Fitting a nanobody to methionine--tRNA ligase

The surface this nanobody covers is a patch of beta strands and connecting loops, where hydrophobic side chains lie beside exposed backbone and a scattering of charged residues. It belongs to methionine--tRNA ligase from Planctomycetota, and the sequence used here may be a single domain of that enzyme.

Target sequence: MAENQENEAGDAAEAETPITFDDFTKVELRTAKVLEVEPHPKADRLWLLKIDGGDEQRQIVAGVRSHYTADELLGKTIVVVWNLQPATIRGVESKGMLLAVQDGEVVRLLGPDGKVSPGCRVG

Starting nanobody: QVQLVESGGGLVQPGGSLRLSCAASGFTFRRYQMTWVRQAPGKGPEWIAVISNGGSTSRTDSTKGRFTISRDNAKNTLYLQMTSLKPEDTALYYCAKEGFAYEPDEYRGPGTQVTVSS

Predicted starting complex, target first:
């Protein structure tokens, strides 16, 4: 009920209406392998990741630098929102978004429970 | 744009209680974990407590269970209930929305001063 308040004229918080399966399928999730890790030139808490999504390599910006060293990220398989509109983050274009868990001061990346190829569909 | 505004601080005698509030706007409050942090003169910042968007909490041992974090998602407000206050609790208290994943920026309020003194 609470999500629609930007423009809702009613006074009750609009509920978090469940999404439909069709809504979920609009999001393309895939596995990707981290090929390169570079510090963001303008932000101490951001990494630039070159990732292999199977049929395409891209760069994403990821806010996990306080939680992962470059060596820990290199070669890691992560889950990426592949069809997110590109964004400019502190002056650098990011073409996708990795998924992570935030649990207090701990951040952990989402990834497969075992070895898989880059570019696999996630659902 | 994200705004966080703390209130409820003040001067209180040892053993007293205060309830701090943090009014949040500019983001969908219920979707984010929130944190209370304090900074005493001459010391670095110390996190106090965190509450997940689902209501799970964790808190620093240094307060010995005297402080309780809570939230009211309908009012976009974060709370810190402080009891049995001691002079060493004197500090600037602020709430924070830490950076995460696709939203890397950290936001904090200006803080509210708590002074525990006889």
């Amino acid at each position: 009920m609470a999500e629609n308040q930007e423009n809702e004229a009613g006074d009750a918080a609009e509920a978090e209406t469940p999404i439909t399966f069709d809504d979920f399928t609009k999001v393309e999730l895939r596995t990707a392998k981290v090929l390169e890790v570079e510090p963001h030139p303008k932000a101490d808490r951001l990494w630039l990741l070159k990732i292999d999504g199977g049929d395409e390599q891209r760069q994403i910006v990821a806010g996990v630098r306080s939680h992962y060293t470059a060596d820990e990220l290199l070669g890691k398989t992560i889950v990426v929102v592949w069809n997110l509109q590109p964004a400019t983050i502190r002056g650098v274009e990011s073409k996708g978004m990795l998924l992570a868990v935030q649990d207090g001061e701990v951040v952990r990346l989402l990834g497969p429970d075992g070895k898989v190829s880059p570019g696999c569909r996630v659902g | 744009q994200v705004q966080l505004v703390e209130s409820g601080g003040g001067l209180v005698q040892p053993g007293g209680s205060l309830r701090l509030s943090c009014a949040a706007s500019g983001f969908t409050f219920r979707r984010y974990q929130m944190t209370w942090v304090r900074q005493a003169p001459g010391k670095g910042p110390e996190w106090i407590a965190v509450i997940s968007n689902g209501g799970s909490t964790s808190r620093t041992d240094s307060t010995k269970g005297r402080f309780t974090i809570s939230r009211d998602n309908a009012k976009n407000t974060l709370y810190l209930q402080m009891t049995s206050l001691k002079p060493e609790d004197t500090a600037l208290y602020y709430c924070a929305k830490e950076g995460f994943a696709y939203e890397p920026d950290e936001y904090r309020g200006p803080g509210t001063q708590v002074t525990v003194s006889s």

Every structure here is computed rather than measured, as is every verdict on whether an edit helps, hurts or leaves binding alone. Residues are numbered sequentially along each chain, without an antibody numbering scheme.

In the starting model, the binder's CDR3 loop sets F100 against target A100, V101, Q102 and V107, and Y102 against target M97. Binder D105, E106 and R30 form salt bridges with target R90, R45 and E16, respectively. Binder Q33, W47 and V50 meet the target stretch from Q102 to E105. Each mutant is made from the best design so far, the incumbent, and compared with it.

The R31H/V50Q/F100L mutant's affinity is estimated to be lower than that of the starting design. Binder R31 has no lasting contact to lose, but V50 rests on target G104 and F100 covers a largely hydrophobic patch. Glutamine is longer and more polar than valine, and leucine lacks phenylalanine's flat face. Either could spoil the fit, though the mutant cannot be placed reliably enough to show new contacts.

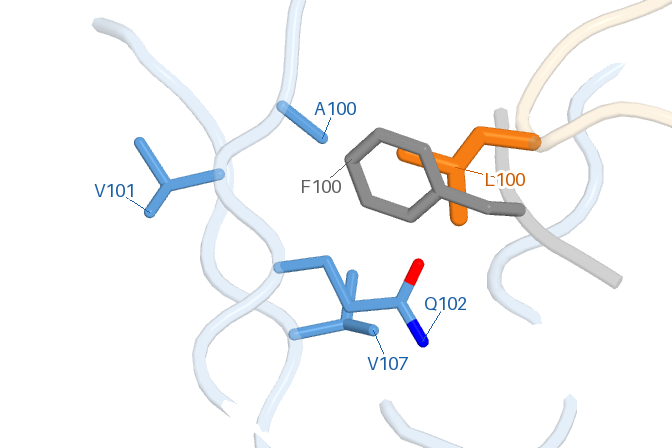
The F100L edit, with the old side chain in gray, the new one in orange, and target A100, V101, Q102 and V107 in blue. Dashes in these pictures mark polar contacts in a single prediction; the text follows the consensus of the predictions, so the two can differ.

Next, R30K/R31Y/F100P lowers predicted binding. Lysine keeps the charge that binder R30 offers target E16, whereas proline removes the aromatic ring at binder position 100 and restricts the backbone. That makes F100P the natural suspect, but with three edits and no trustworthy pose, the blame is an inference.

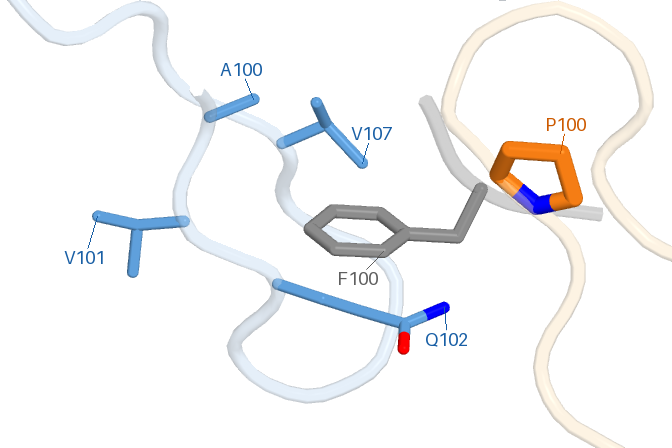
The F100P edit, laid onto the earlier design's pose, beside target A100, V101, Q102 and V107.

Following R30K/Y102N/P104Y, the target is expected to be bound less well than by the incumbent. Asparagine offers target M97 much less hydrophobic surface than binder Y102 does. Binder P104 only grazes target L46 and I89, but replacing it with a bulky tyrosine may reshape the loop. Where the new side chains settle is uncertain.

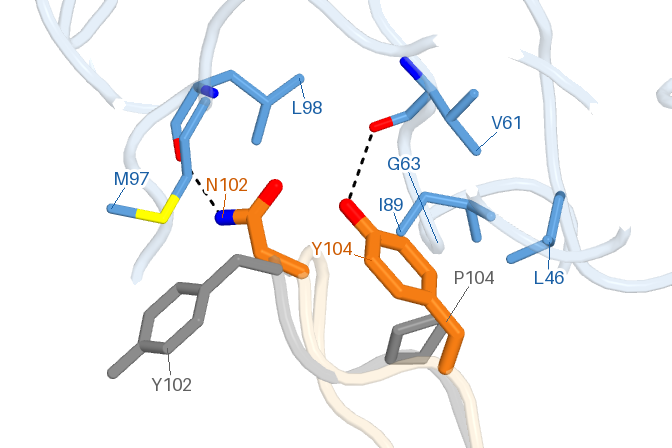
The Y102N and P104Y edits, with target L46, V61, G63, I89, M97 and L98.

After E98D/P104G, computed binding deteriorates. Both original residues make only glancing contact, binder E98 with target Q102 and binder P104 with target L46 and I89, so the contacts explain little. Glycine may loosen CDR3, though there is no dependable model of the complex to check this against.

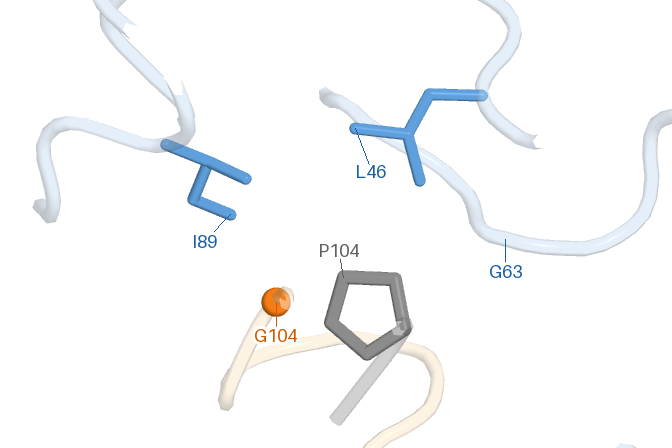
The P104G edit, with target L46, G63 and I89.

For Q33N/E106D, estimated affinity is below the incumbent's. Each edit keeps a functional group but shortens its side chain by one carbon. Binder Q33 lies against target Q102 and G104 and hydrogen-bonds to the G104 backbone, while binder E106 pairs with target R45. The mutant's placement is unclear, but the shorter side chains may simply fail to reach.

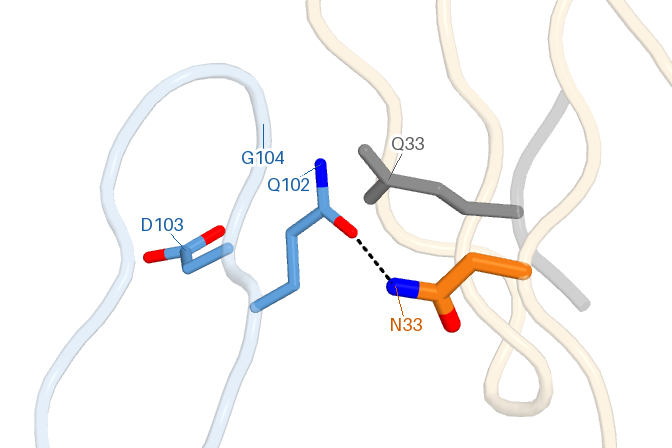
The Q33N edit, with target Q102, D103 and G104.

Made on the still unchanged starting design, G54V/Y102R raises predicted binding. Where the tyrosine leans on target M97 alone, binder R102 lies against target L84, I89 and M97 and hydrogen-bonds to target S94 and the backbone of G96. Arginine plausibly suits this spot because its hydrocarbon stem can follow greasy side chains while its tip finds polar partners.

The pose also shifts: binder A101 gains a backbone-to-backbone hydrogen bond with target G63 and contact with target M97, and binder P104 settles on target I89. Binder position 54 makes no consistent contact before or after, so Y102R looks the likelier contributor, although the edits are not tested separately. Both carry forward in the new incumbent.

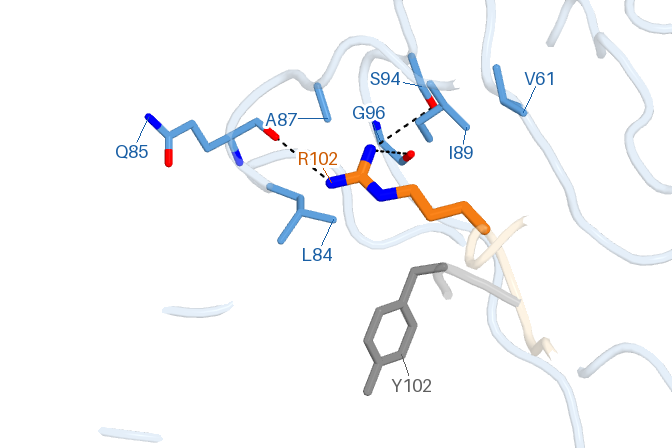
The Y102R edit, with target V61, L84, Q85, A87, I89, S94 and G96.

With R102Y/E103G/P104D, the nanobody is expected to hold the target more weakly than the incumbent does. Binder Y102 keeps the contacts with target L84, I89 and M97 but lacks arginine's hydrogen bonds. Binder G103, like the glutamate before it, hardly meets the target. Binder D104 trades proline's contacts with target L46 and I89 for contact with target R45 and a salt bridge to target R90, while binder D105 loses its own bridge to R90. The new charge pair thus seems only to replace an old one, leaving the other losses uncompensated.

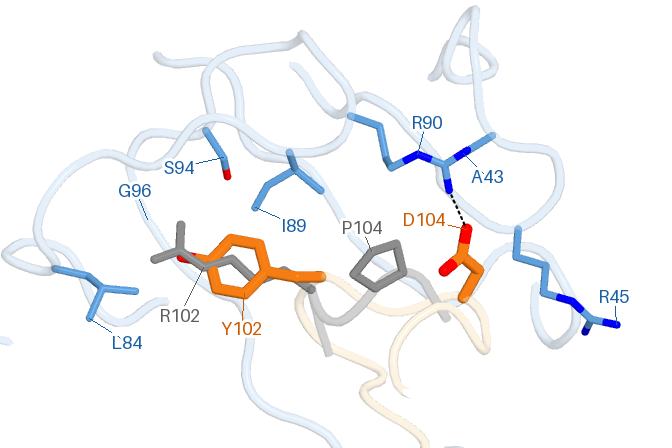
The R102Y and P104D edits, with target residues including R45, L84, I89, R90, S94 and G96.

After V54G/R102F/D105N, modelled binding deteriorates sharply, and no clear pose emerges. Phenylalanine cannot make the side-chain hydrogen bonds of binder R102, and asparagine lacks the charge that binder D105 presents to target R90. These losses seem more likely to matter than the reversion at binder position 54, which has no steady partner.

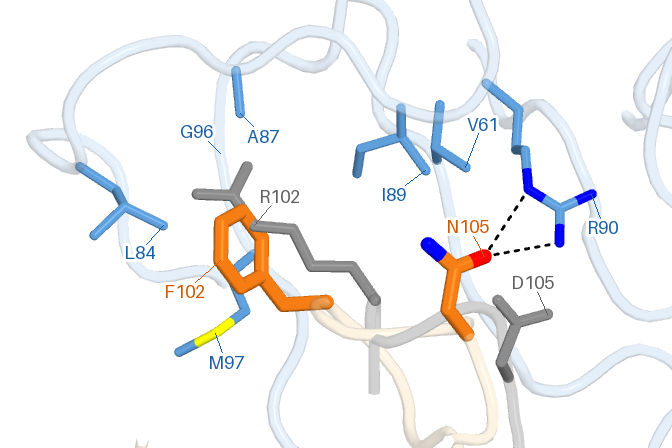
The R102F and D105N edits, with target residues including L84, I89, R90, G96 and M97.

The Q33T/F100Y/P104L mutant has a lower estimated affinity than the incumbent. Threonine may be too short for binder Q33's hydrogen bond to target G104. Tyrosine adds a hydroxyl to the ring that sits on target A100, V101 and Q102, and leucine removes the rigid proline beside target L46, I89 and R90. Any of these could cost something, and the new contacts are unresolved.

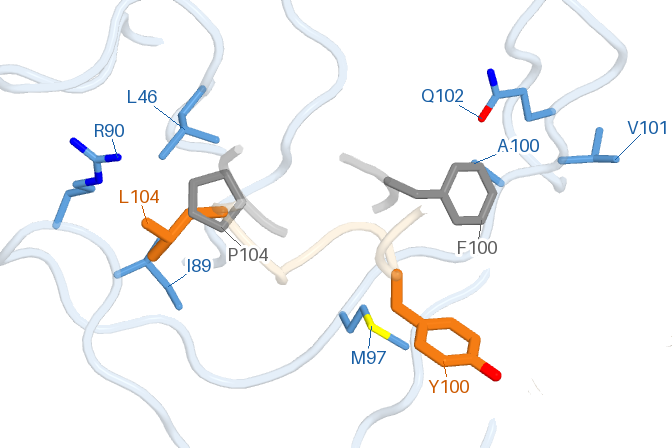
The P104L and F100Y edits, with target L46, I89, R90, M97, A100, V101 and Q102.

The pair A101P/E103G keeps predicted binding about steady. Binder P101 preserves alanine's backbone hydrogen bond to target G63 and its contact with target M97, and binder position 103 skims target L46 either way. The pose moves, costing binder P104 its contacts with target I89 and R90 and binder D105 its salt bridge. The contacts do not show what offsets this. The G54V/Y102R design remains the incumbent.

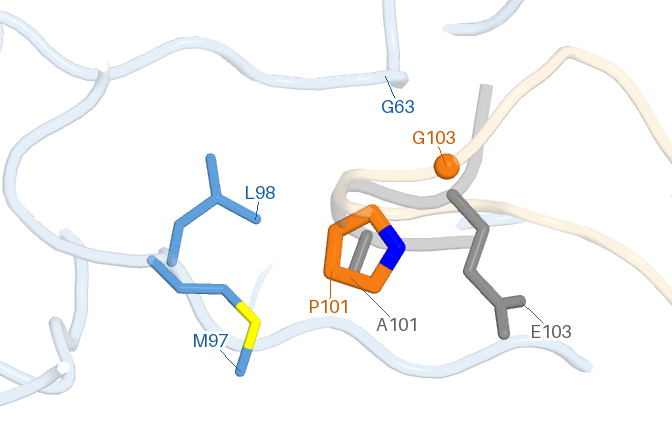
The A101P and E103G edits, with target G63, M97 and L98.

Following G99L/F100M/R102M, the target is predicted to be bound far worse than by the incumbent. Binder G99 only brushes target R45, but a leucine there may crowd or bend the loop. The two methionines supply neither the ring of binder F100 nor the hydrogen-bonding tip of R102. No reliable pose is available, but the result suggests that hydrophobic character alone is not enough here.

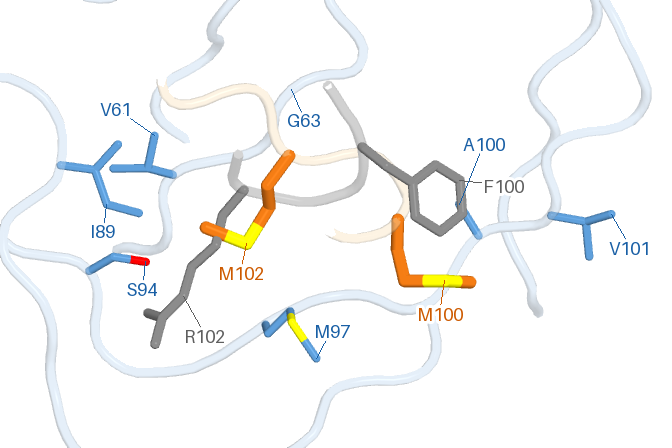
The R102M and F100M edits, with target V61, G63, I89, S94, M97, A100 and V101.

Computed binding weakens after F100L/R102H. Leucine probably covers target A100, V101 and Q102 less well than phenylalanine. Histidine can form hydrogen bonds, but is shorter than arginine and may not reach target S94 and G96. Both readings rest on the incumbent's contacts, since the mutant's are uncertain.

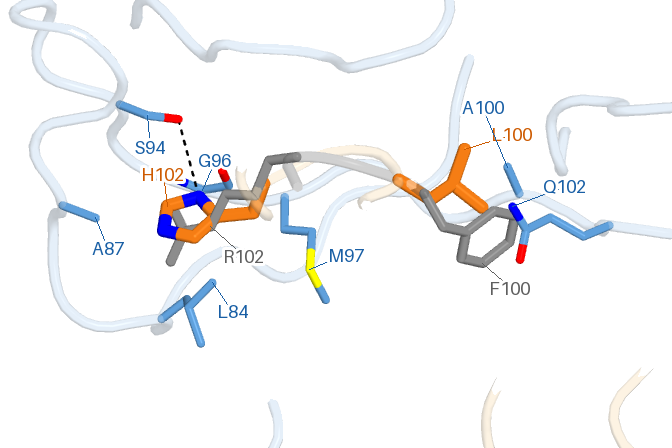
The R102H and F100L edits, with target residues including L84, S94, G96, M97, A100 and Q102.

The affinity of F100H/D105E is estimated to be far below the incumbent's. Histidine keeps a ring at binder position 100, but a smaller and more polar one, a likely mismatch for this patch. Glutamate keeps the charge of binder D105 while changing its reach toward target R90. The complex is too poorly defined to separate the two effects.

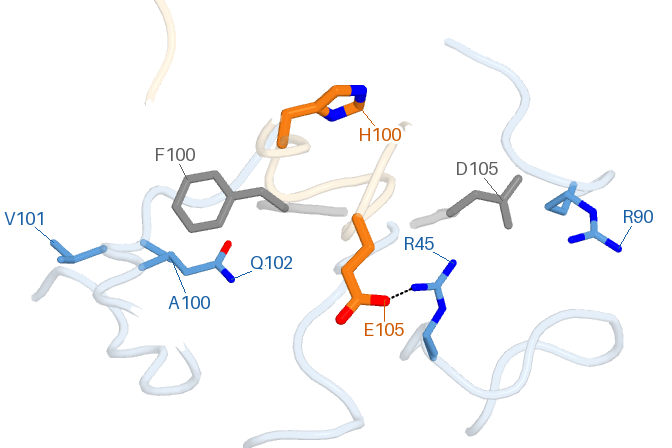
The F100H and D105E edits, with target R45, R90, A100, V101 and Q102.

The combination A101P/E103G/P104D greatly raises predicted binding. In a shifted pose, binder P101 keeps the backbone hydrogen bond to target G63 and touches target L98 as well as M97. Binder G103 makes only light contact, and binder D104 rests on target I89. CDR2 also engages more fully: binder S52 meets target D103, binder S56 hydrogen-bonds to it, and binder S58 lies against target E105. These gains apparently outweigh the loss of binder R102's contact with target L84 and binder D105's salt bridge.

Since A101P/E103G is about neutral, adding P104D is what makes the difference in this background. Yet E103G/P104D fares worse when combined with R102Y and an alanine at binder position 101. The aspartate's value therefore seems to depend on its neighbours, perhaps through the way the loop seats the whole nanobody. All three edits carry forward in the new incumbent.

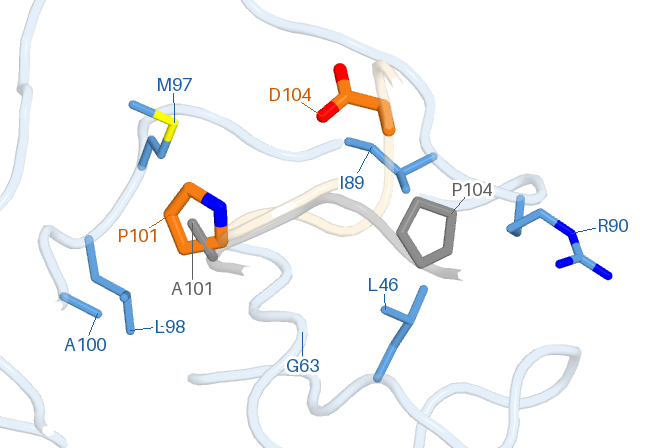
The A101P and P104D edits, with target L46, G63, I89, R90, M97, L98 and A100.

With F100N/G103Y, the target is expected to be held far more weakly than by the incumbent. Binder N100 gives up phenylalanine's contacts with target A100, V101, Q102 and V107 and merely grazes target M97. As the pose shifts, binder S52 and S56 let go of target D103, and binder Q33 no longer lies against target G104. There are gains, including binder Y103 on target I89 and binder R102 with target L84 and S94, but they apparently cannot replace what is lost.

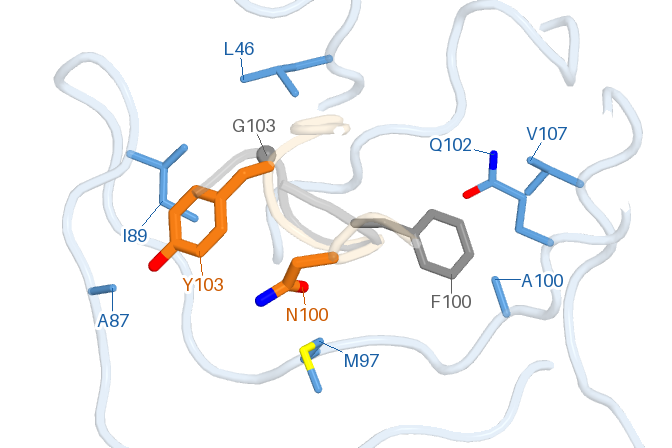
The F100N and G103Y edits, with target L46, A87, I89, M97, A100, Q102 and V107.

The best design overall carries G54V/A101P/Y102R/E103G/P104D. It is predicted to bind far better than the starting nanobody, and its interface is modelled with confidence.

Final nanobody: QVQLVESGGGLVQPGGSLRLSCAASGFTFRRYQMTWVRQAPGKGPEWIAVISNVGSTSRTDSTKGRFTISRDNAKNTLYLQMTSLKPEDTALYYCAKEGFPRGDDEYRGPGTQVTVSS

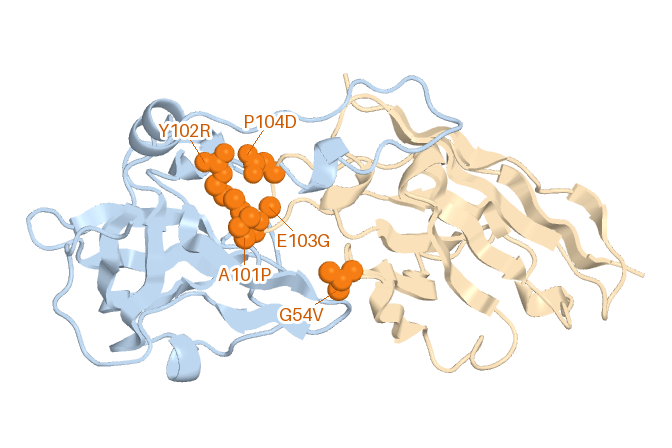
The final complex, with the target in pale blue, the binder in pale orange, and side chains that differ from the start as orange spheres.

Against this target, the predictions favor an interface built around binder positions 100 to 102. They favor phenylalanine at 100 to cover target A100, V101, Q102 and V107, and a compact residue at 101 whose backbone can bond to target G63. At 102 they favor a long arginine, which in the final model lies along target V61, I89 and M97. Aspartate at binder position 104 is favored in the company of P101, R102 and G103. Around this core, binder Q33, S52, S56 and E98 supply hydrogen bonds to the target stretch from Q102 to E105, while binder W47, V50 and S58 rest against it.

The predictions argue against replacing binder F100, shortening Q33 or giving up R102. Every mutant that does so fares worse, although each carries other edits too. The salt bridge to target R90, by contrast, appears dispensable when CDR3 and CDR2 both sit well on the target.